Mutations in a minibinder against a MarR family regulator

The target was a MarR family transcriptional regulator from Rhodospirillales.

Target sequence: MADVKGGPNPLFLREEELRQAMELLFFAYRDFTGEPDQILADYGFGRAHHRVIYFVGRNPGITVSELLAILRITKQSLSRVLSQLVADGFITQRPGLRDRRQRLLDLTDKGRELENKLTEQQRVRIARAYRSAGAEAVEGFRTVLINIIDAADRGRFDRPELAGRPAAAKTPPTKTAGRR

Starting binder sequence: SAEAMRSFLDWAEEIVRELEASGDPNNRRVGRILRRKIEDMRRKLDEGATDEDYRAFYRGFAKALDLQ

Predicted starting complex, target first:
């Protein structure tokens, strides 16, 4: 398959396979993102609220600038969603200790409860699919997705396990807010 | 808390400046509405804002952005 001398595309690179991959990504996204919609509607919230709640929960103390970089939405759109979440008691915000222009975000206990409720069925859905597919397929899925996302975001998904050896044994792990 | 609200108001000032500079007259109007809300909230902070003042501000700010 790797023969450069006029070798055909592997079967997995044929046009039909690539189009099926595009459609699978759409249907998977459509179906798993739809599961929390009723819960969100009960609060007058939408999927943007869920995304904000999720990434703030995953990154305690995240700055507004860092959150904008993840979500790739406008300042105005984030401000609208964030104001609603703060008003309803799901998120707190505070100025940065070293840079008062930064706004640091955290979930409240109420926000953590909502985040868990919103993702519970999504986690169950993913776990069921993983159990059915098996570990080798899960590793392949992870590899494919990492190569689809923008290179700038790939480091978010580094695995200590894939690092294998403690090449970083010279530097203990620390939380680093200063990483770009 | 009062410090958290002041931080938000500073951020909101950036949004208001963008709206006020917009070529779209509706955006400029929304910007002026938001600026007044910011000014009112700063006065309330100076006077001793209550928890309800904070919640009312956040709700009003979000609602005004829906006018775009």
């Amino acid at each position: 398959m790797a023969d450069v001398k006029g070798g055909p595309n592997p079967l997995f690179l044929r046009e039909e396979e690539l189009r099926q991959a595009m459609e699978l990504l759409f249907f998977a996204y459509r179906d798993f993102t739809g599961e929390p919609d009723q819960i969100l509607a009960d609060y007058g919230f939408g999927r943007a609220h869920h995304r904000v709640i999720y990434f703030v929960g995953r990154n305690p103390g995240i700055t507004v600038s860092e959150l904008l970089a993840i979500l790739r939405i406008t300042k105005q759109s984030l401000s609208r969603v964030l104001s609603q979440l703060v008003a309803d008691g799901f998120i707190t915000q505070r100025p940065g200790l070293r840079d008062r222009r930064q706004r640091l975000l955290d979930l409240t206990d109420k926000g953590r409860e909502l985040e868990n409720k919103l993702t519970e069925q999504q986690r169950v859905r993913i776990a069921r699919a993983y159990r059915s597919a098996g570990a080798e397929a899960v590793e392949g899925f992870r590899t494919v997705l990492i190569n689809i996302i923008d290179a700038a975001d790939r480091g978010r998904f580094d695995r200590p396990e894939l690092a294998g050896r403690p090449a970083a044994a010279k530097t203990p792990p620390t939380k680093t807010a200063g990483r770009r | 808390s009062a410090e958290a609200m002041r931080s938000f108001l500073d951020w909101a000032e950036e949004i208001v400046r963008e709206l006020e500079a917009s070529g779209d007259p509706n955006n400029r109007r929304v910007g002026r509405i938001l600026r007044r809300k910011i000014e009112d909230m700063r006065r309330k902070l100076d006077e001793g804002a209550t928890d309800e003042d904070y919640r009312a501000f956040y709700r009003g700010f979000a609602k005004a952005l829906d006018l775009q």

All structures and binding outcomes described here were computed, not measured.

1. Our calculations indicated that F8I/Y58Q strongly disfavored complex formation, leaving no reliable binding pose. In the starting binder, F8 on helix 1 rested against target R103, while Y58 on helix 3 covered target S83, V86 and A87 and hydrogen-bonded to Q93. Neither replacement had an aromatic ring, so lost packing was a plausible cause, though the two effects could not be separated. The starting design remained the baseline.

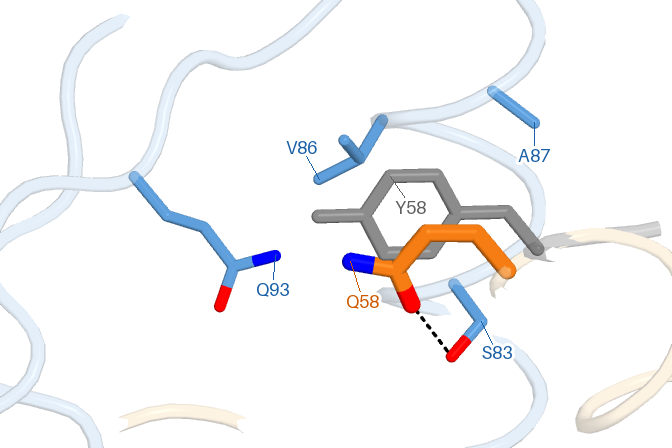
Binder mutation Y58Q, with the old side chain in gray, the new one in orange, and target S83, V86, A87 and Q93 in blue. In every panel, a dashed line is a polar contact in that particular model; the discussion ignores those that don't recur across predictions.

2. E14D/E18D, on helix 1, appeared inconsequential for predicted binding. D14 preserved the salt bridge that E14 had made with target K75. E18 had only grazed target K75 and Q76, and D18 made no lasting contact. Aspartate carries the same charge as glutamate on a shorter side chain, which seemed to suffice here. The baseline was unchanged.

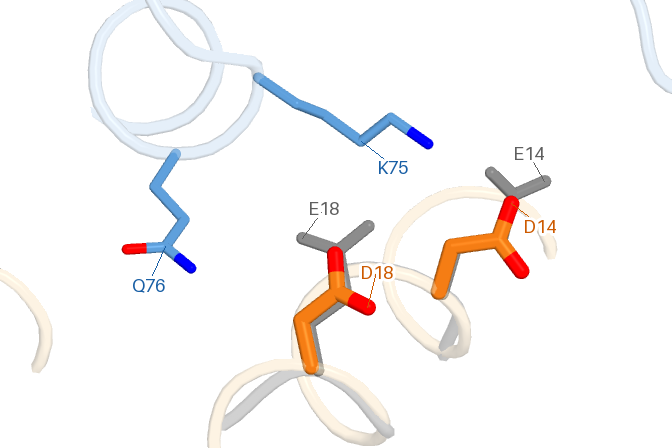
Binder mutations E14D/E18D beside target K75 and Q76.

3. V16A/Q68L was a predicted gain for binding. At the binder's C-terminus, Q68 had hydrogen-bonded to target Q76, whereas L68 packed against it, as a leucine can along the nonpolar stem of a glutamine. Position 16, on helix 1, had no steady contact in either form. Binder A4 also gained a backbone hydrogen bond to target Q93, and binder D66 lost its packing against target R80. Neither mutation could be credited alone, and both entered the new baseline.

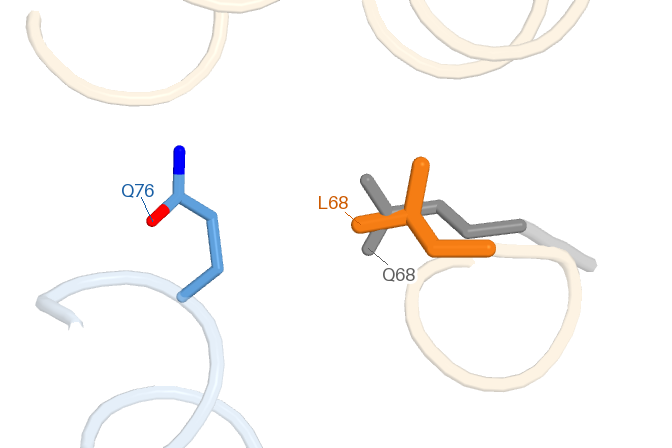
Binder mutation Q68L beside target Q76.

4. E18Y/F61S sharply lowered predicted binding, and the model could not place the binder with confidence. In the current baseline, E18 formed a salt bridge with target K75, and F61 on helix 3 brushed target S79 and S83. Tyrosine exchanged a charge for bulk, while serine removed a large hydrophobic ring that may have supported the binder's own fold. Either could have been responsible, and the variant was dropped.

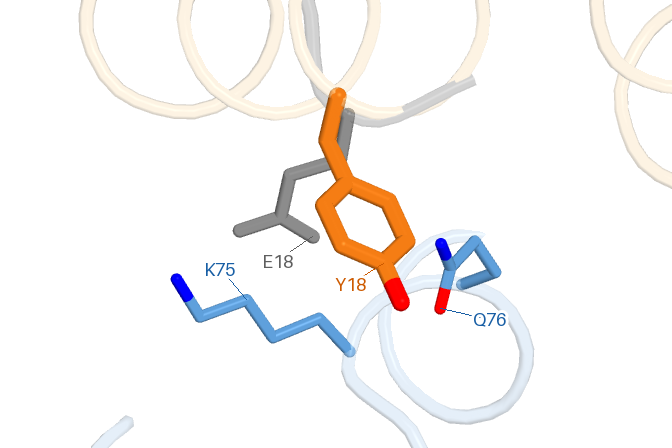
Binder mutation E18Y, laid onto the baseline pose, with target K75 and Q76.

5. Our calculations indicated that I15N heavily disfavored complex formation, with no dependable pose. I15, on helix 1, had packed against target K75. Lysine has a long hydrocarbon stem beneath its charged tip, and a shorter, polar asparagine probably made a poor partner for it. Because this mutation came alone, the result could be assigned to position 15. The baseline kept its isoleucine.

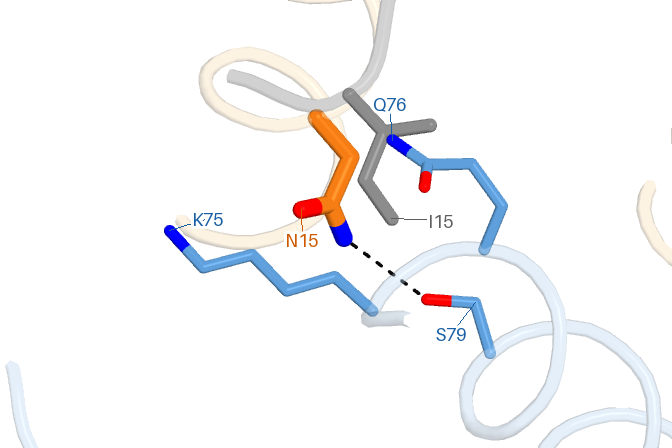
Binder mutation I15N near target K75, Q76 and S79.

6. E14Y/E18Q appeared highly detrimental to predicted binding and yielded no trustworthy complex. Both glutamates had formed salt bridges with target K75, and both replacements were uncharged. Variant 2 had retained the charges without harm, which suggested that K75 needed an acidic partner nearby, although the bulk of Y14 might also have interfered. Neither mutation was kept.

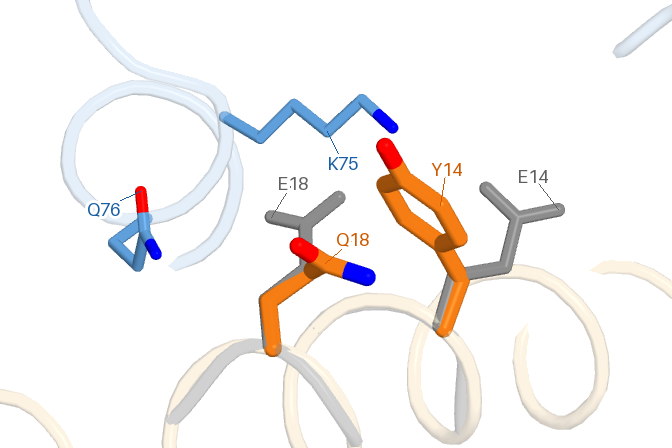
Binder mutations E14Y/E18Q, superimposed on the baseline pose, with target K75 and Q76.

7. E52D/L65F, on helix 3, was a predicted loss for binding. Position 52 stayed clear of the target. L65 had nestled against target Q76, S79 and R80, while F65 retained Q76 and R80. Elsewhere, binder S7 and R55 picked up packing against target R103 and A87, respectively, but the A4 backbone bond to target Q93 and the L68 contact with target Q76 disappeared. The larger ring may have shifted how the binder sat, though E52D could not be excluded. The baseline stood.

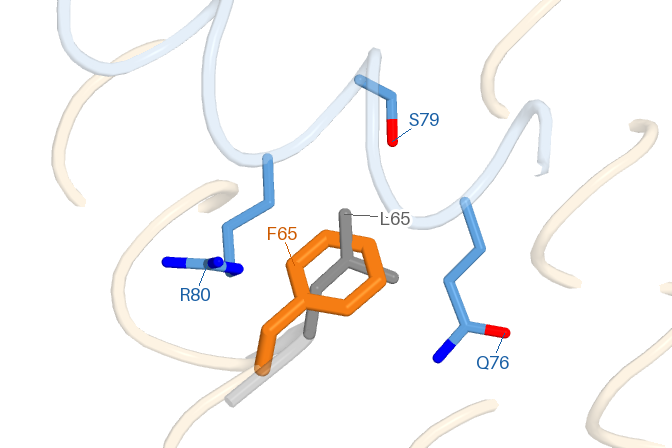
Binder mutation L65F among target Q76, S79 and R80.

8. D66W greatly lowered predicted binding, and no credible pose emerged. D66, near the end of helix 3, had formed a salt bridge with target R80. Tryptophan removed the complementary charge and introduced a large ring, so this single mutation suggested a preference for a small acidic residue beside that arginine. D66 was retained.

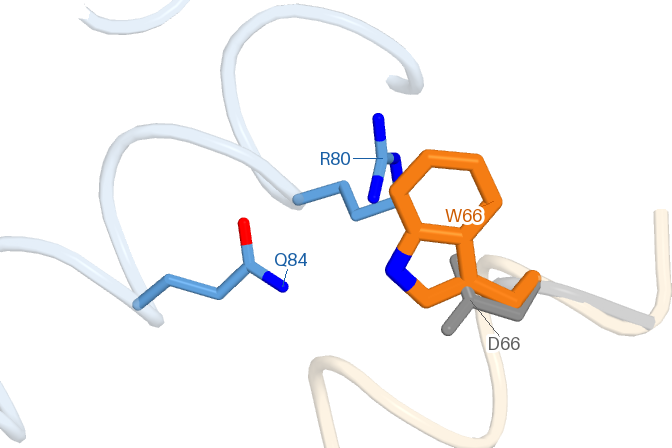
Binder mutation D66W, laid onto the baseline pose, with target R80 and Q84.

9. Our calculations indicated that E18D/L34A strongly favored complex formation. The contacts did not explain why. E18 had formed a salt bridge with target K75, whereas D18 merely grazed target Q76, and position 34 on helix 2 had no steady target contact before or after. E18D had also been part of the neutral variant 2, which hinted at an indirect effect of L34A, but the accompanying mutations differed and neither change was tested alone. Both were carried into the new baseline.

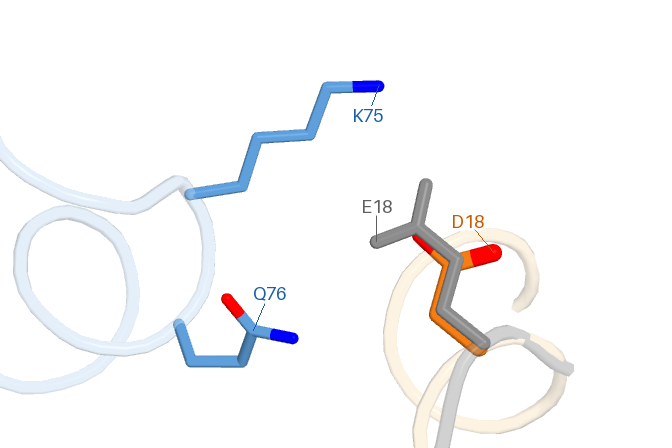
Binder mutation E18D beside target K75 and Q76.

10. R59F/A62L, on helix 3, appeared very detrimental to predicted binding, leaving the binder's placement uncertain. R59 had packed against target A87 and formed a salt bridge with D88, while A62 lay against target R80 and Q84. Phenylalanine could not supply the positive charge, and leucine may have been too large for the space an alanine had occupied. With the cause unresolved, the baseline stayed as it was.

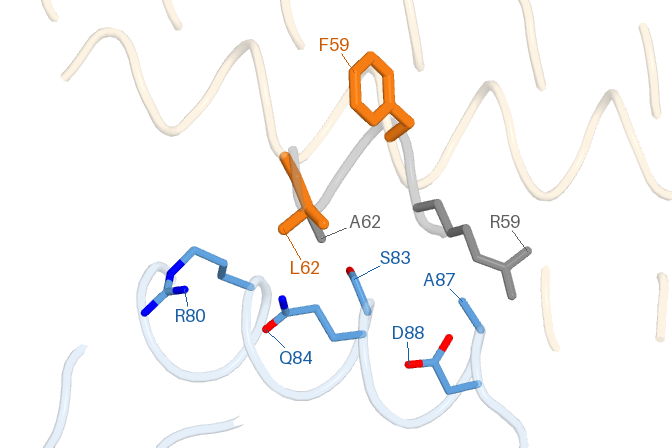
Binder mutations R59F/A62L facing target R80, S83, Q84, A87 and D88.

11. S7Q/Y54E was a predicted loss for binding. On helix 1, S7 had touched target P95. The longer Q7 kept that contact, reached target R103 and hydrogen-bonded to the backbone of target R100 and Q102. However, binder A4 lost its backbone bond to target Q93, and F8 lost its packing there. Position 54, on helix 3, made no steady target contact, but replacing its ring with a charge might have unsettled the binder. New hydrogen bonds thus did not guarantee a better prediction, and the variant was set aside.

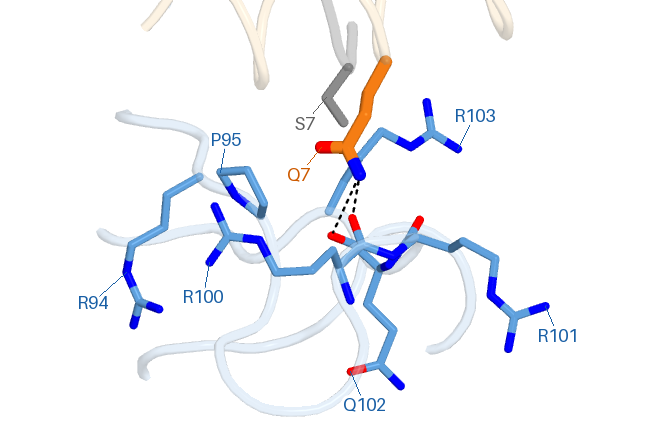
Binder mutation S7Q with target R94, P95, R100, R101, Q102 and R103.

12. W11T/L65Q lowered predicted binding severely, and no convincing pose was found. W11, on helix 1, had spanned a largely hydrophobic patch formed by target V64, L78, S79, L82 and R103, and L65 had rested on target S79 and R80. Threonine was probably too small to fill the tryptophan's place, and glutamine made position 65 polar. Their separate costs were unknown, and neither was adopted.

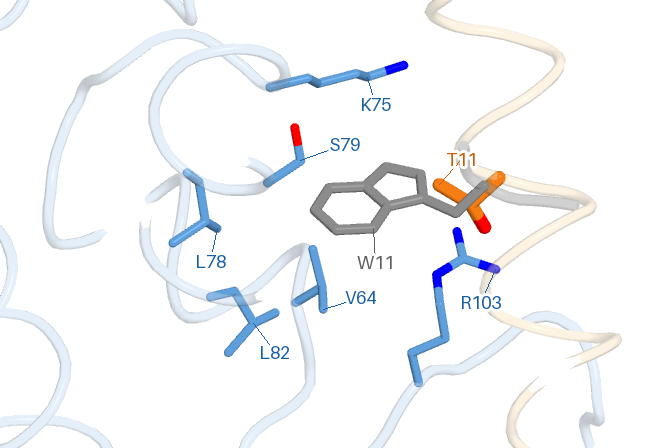
Binder mutation W11T, superimposed on the baseline pose, with target V64, K75, L78, S79, L82 and R103.

13. Our calculations indicated that F61Y favored complex formation. F61 had only skimmed target S79 and S83, whereas Y61 packed against both and hydrogen-bonded to S79. Binder Y58 also gained a backbone hydrogen bond to target S83, and binder L65 exchanged its contact with target S79 for one with Q76. Tyrosine preserved the ring and added a hydroxyl, a likely match for this serine-bearing face of the target helix. This variant became the baseline.

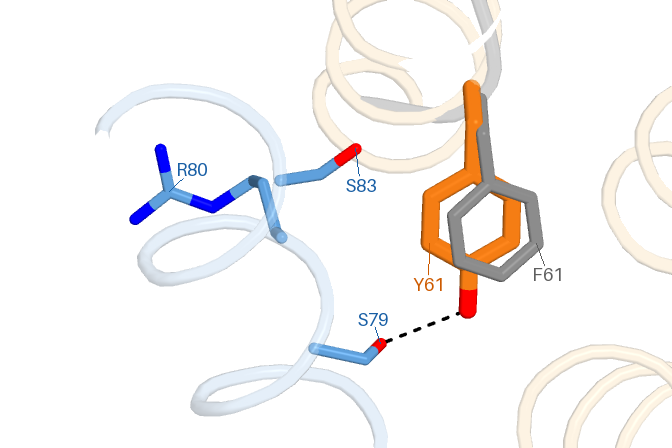
Binder mutation F61Y beside target S79, R80 and S83.

14. Y61E/D66R appeared strongly detrimental to predicted binding and gave no well-defined complex. Glutamate removed the ring that had packed against target S79 and S83, along with the hydroxyl suited to bonding with S79. Arginine replaced the salt-bridge partner of target R80 with a like charge, which presumably repelled it. The result agreed with variants 4 and 8, although it isolated neither position. The baseline was kept.

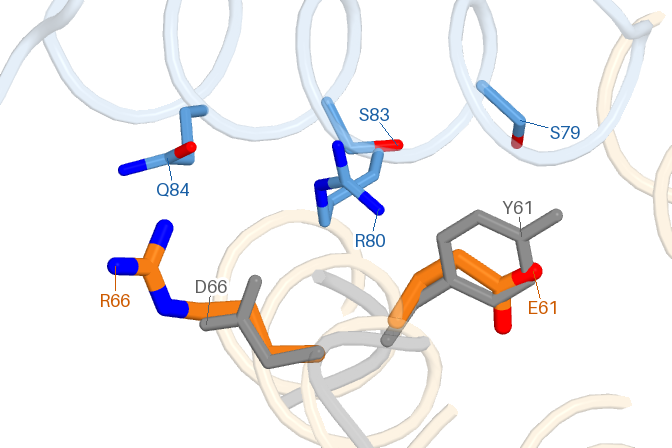
Binder mutations Y61E/D66R near target S79, R80, S83 and Q84.

15. A4G/F8M, on helix 1, was a predicted loss for binding. A4 and F8 had both packed against target Q93, to which A4 also made a backbone hydrogen bond. G4 only brushed target Q93 and P95, and M8 lightly touched S79, S83 and Q93. Binder Y58 lost its hydrogen bonds to target S83 and Q93, and Y61 its packing on S83, although L65 regained target S79. Glycine tends to weaken helices and methionine is more flexible than phenylalanine, so either may have loosened this region. The variant was not carried forward.

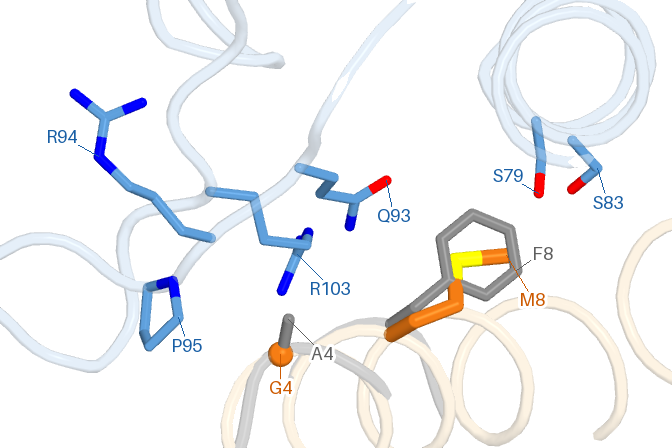
Binder mutations A4G/F8M with target S79, S83, Q93, R94, P95 and R103.

The best design was variant 13, which carried V16A/E18D/L34A/F61Y/Q68L and was predicted to bind far better than the starting design, with a confidently modelled interface.

Final binder sequence: SAEAMRSFLDWAEEIARDLEASGDPNNRRVGRIARRKIEDMRRKLDEGATDEDYRAFYRGYAKALDLL

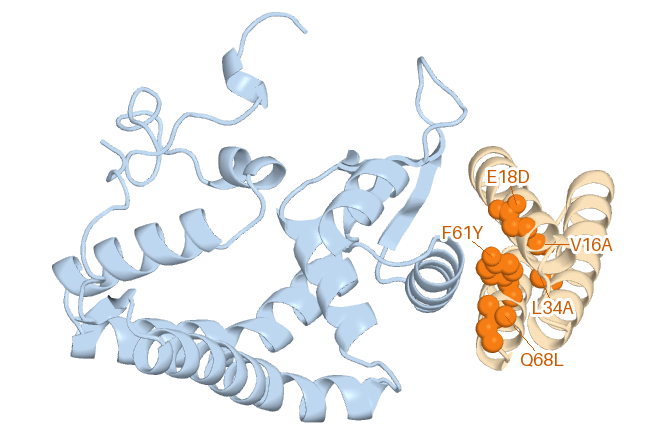
The final complex, with the target in pale blue, the binder in pale orange and side chains that differ from the start as orange spheres.

The predictions favored a binder that met this target with helices 1 and 3. On helix 1, they favored a large aromatic at position 11 for the patch around target V64, L78 and L82, and a hydrophobic residue at 15 against target K75 and Q76. Acids at 14 and 18 complemented K75, and both formed salt bridges with it in the final model. A4 and F8 packed against target Q93.

On helix 3, the predictions favored tyrosines at 58 and 61, combining ring packing with hydrogen bonds to target S79, S83 and Q93. They also favored a positive charge at 59 for target D88, a small residue at 62, an acid at 66 for target R80, and leucines at 65 and 68 near target Q76. Single mutations supported the choices at 15, 61 and 66. The other preferences, including alanines at 16 and 34 away from the interface, rested on paired changes. The changes to avoid, by these predictions, were stripping out interface rings, making hydrophobic contacts polar, adding bulk at 62, 65 or 66, and removing or reversing the charges facing target K75, R80 and D88.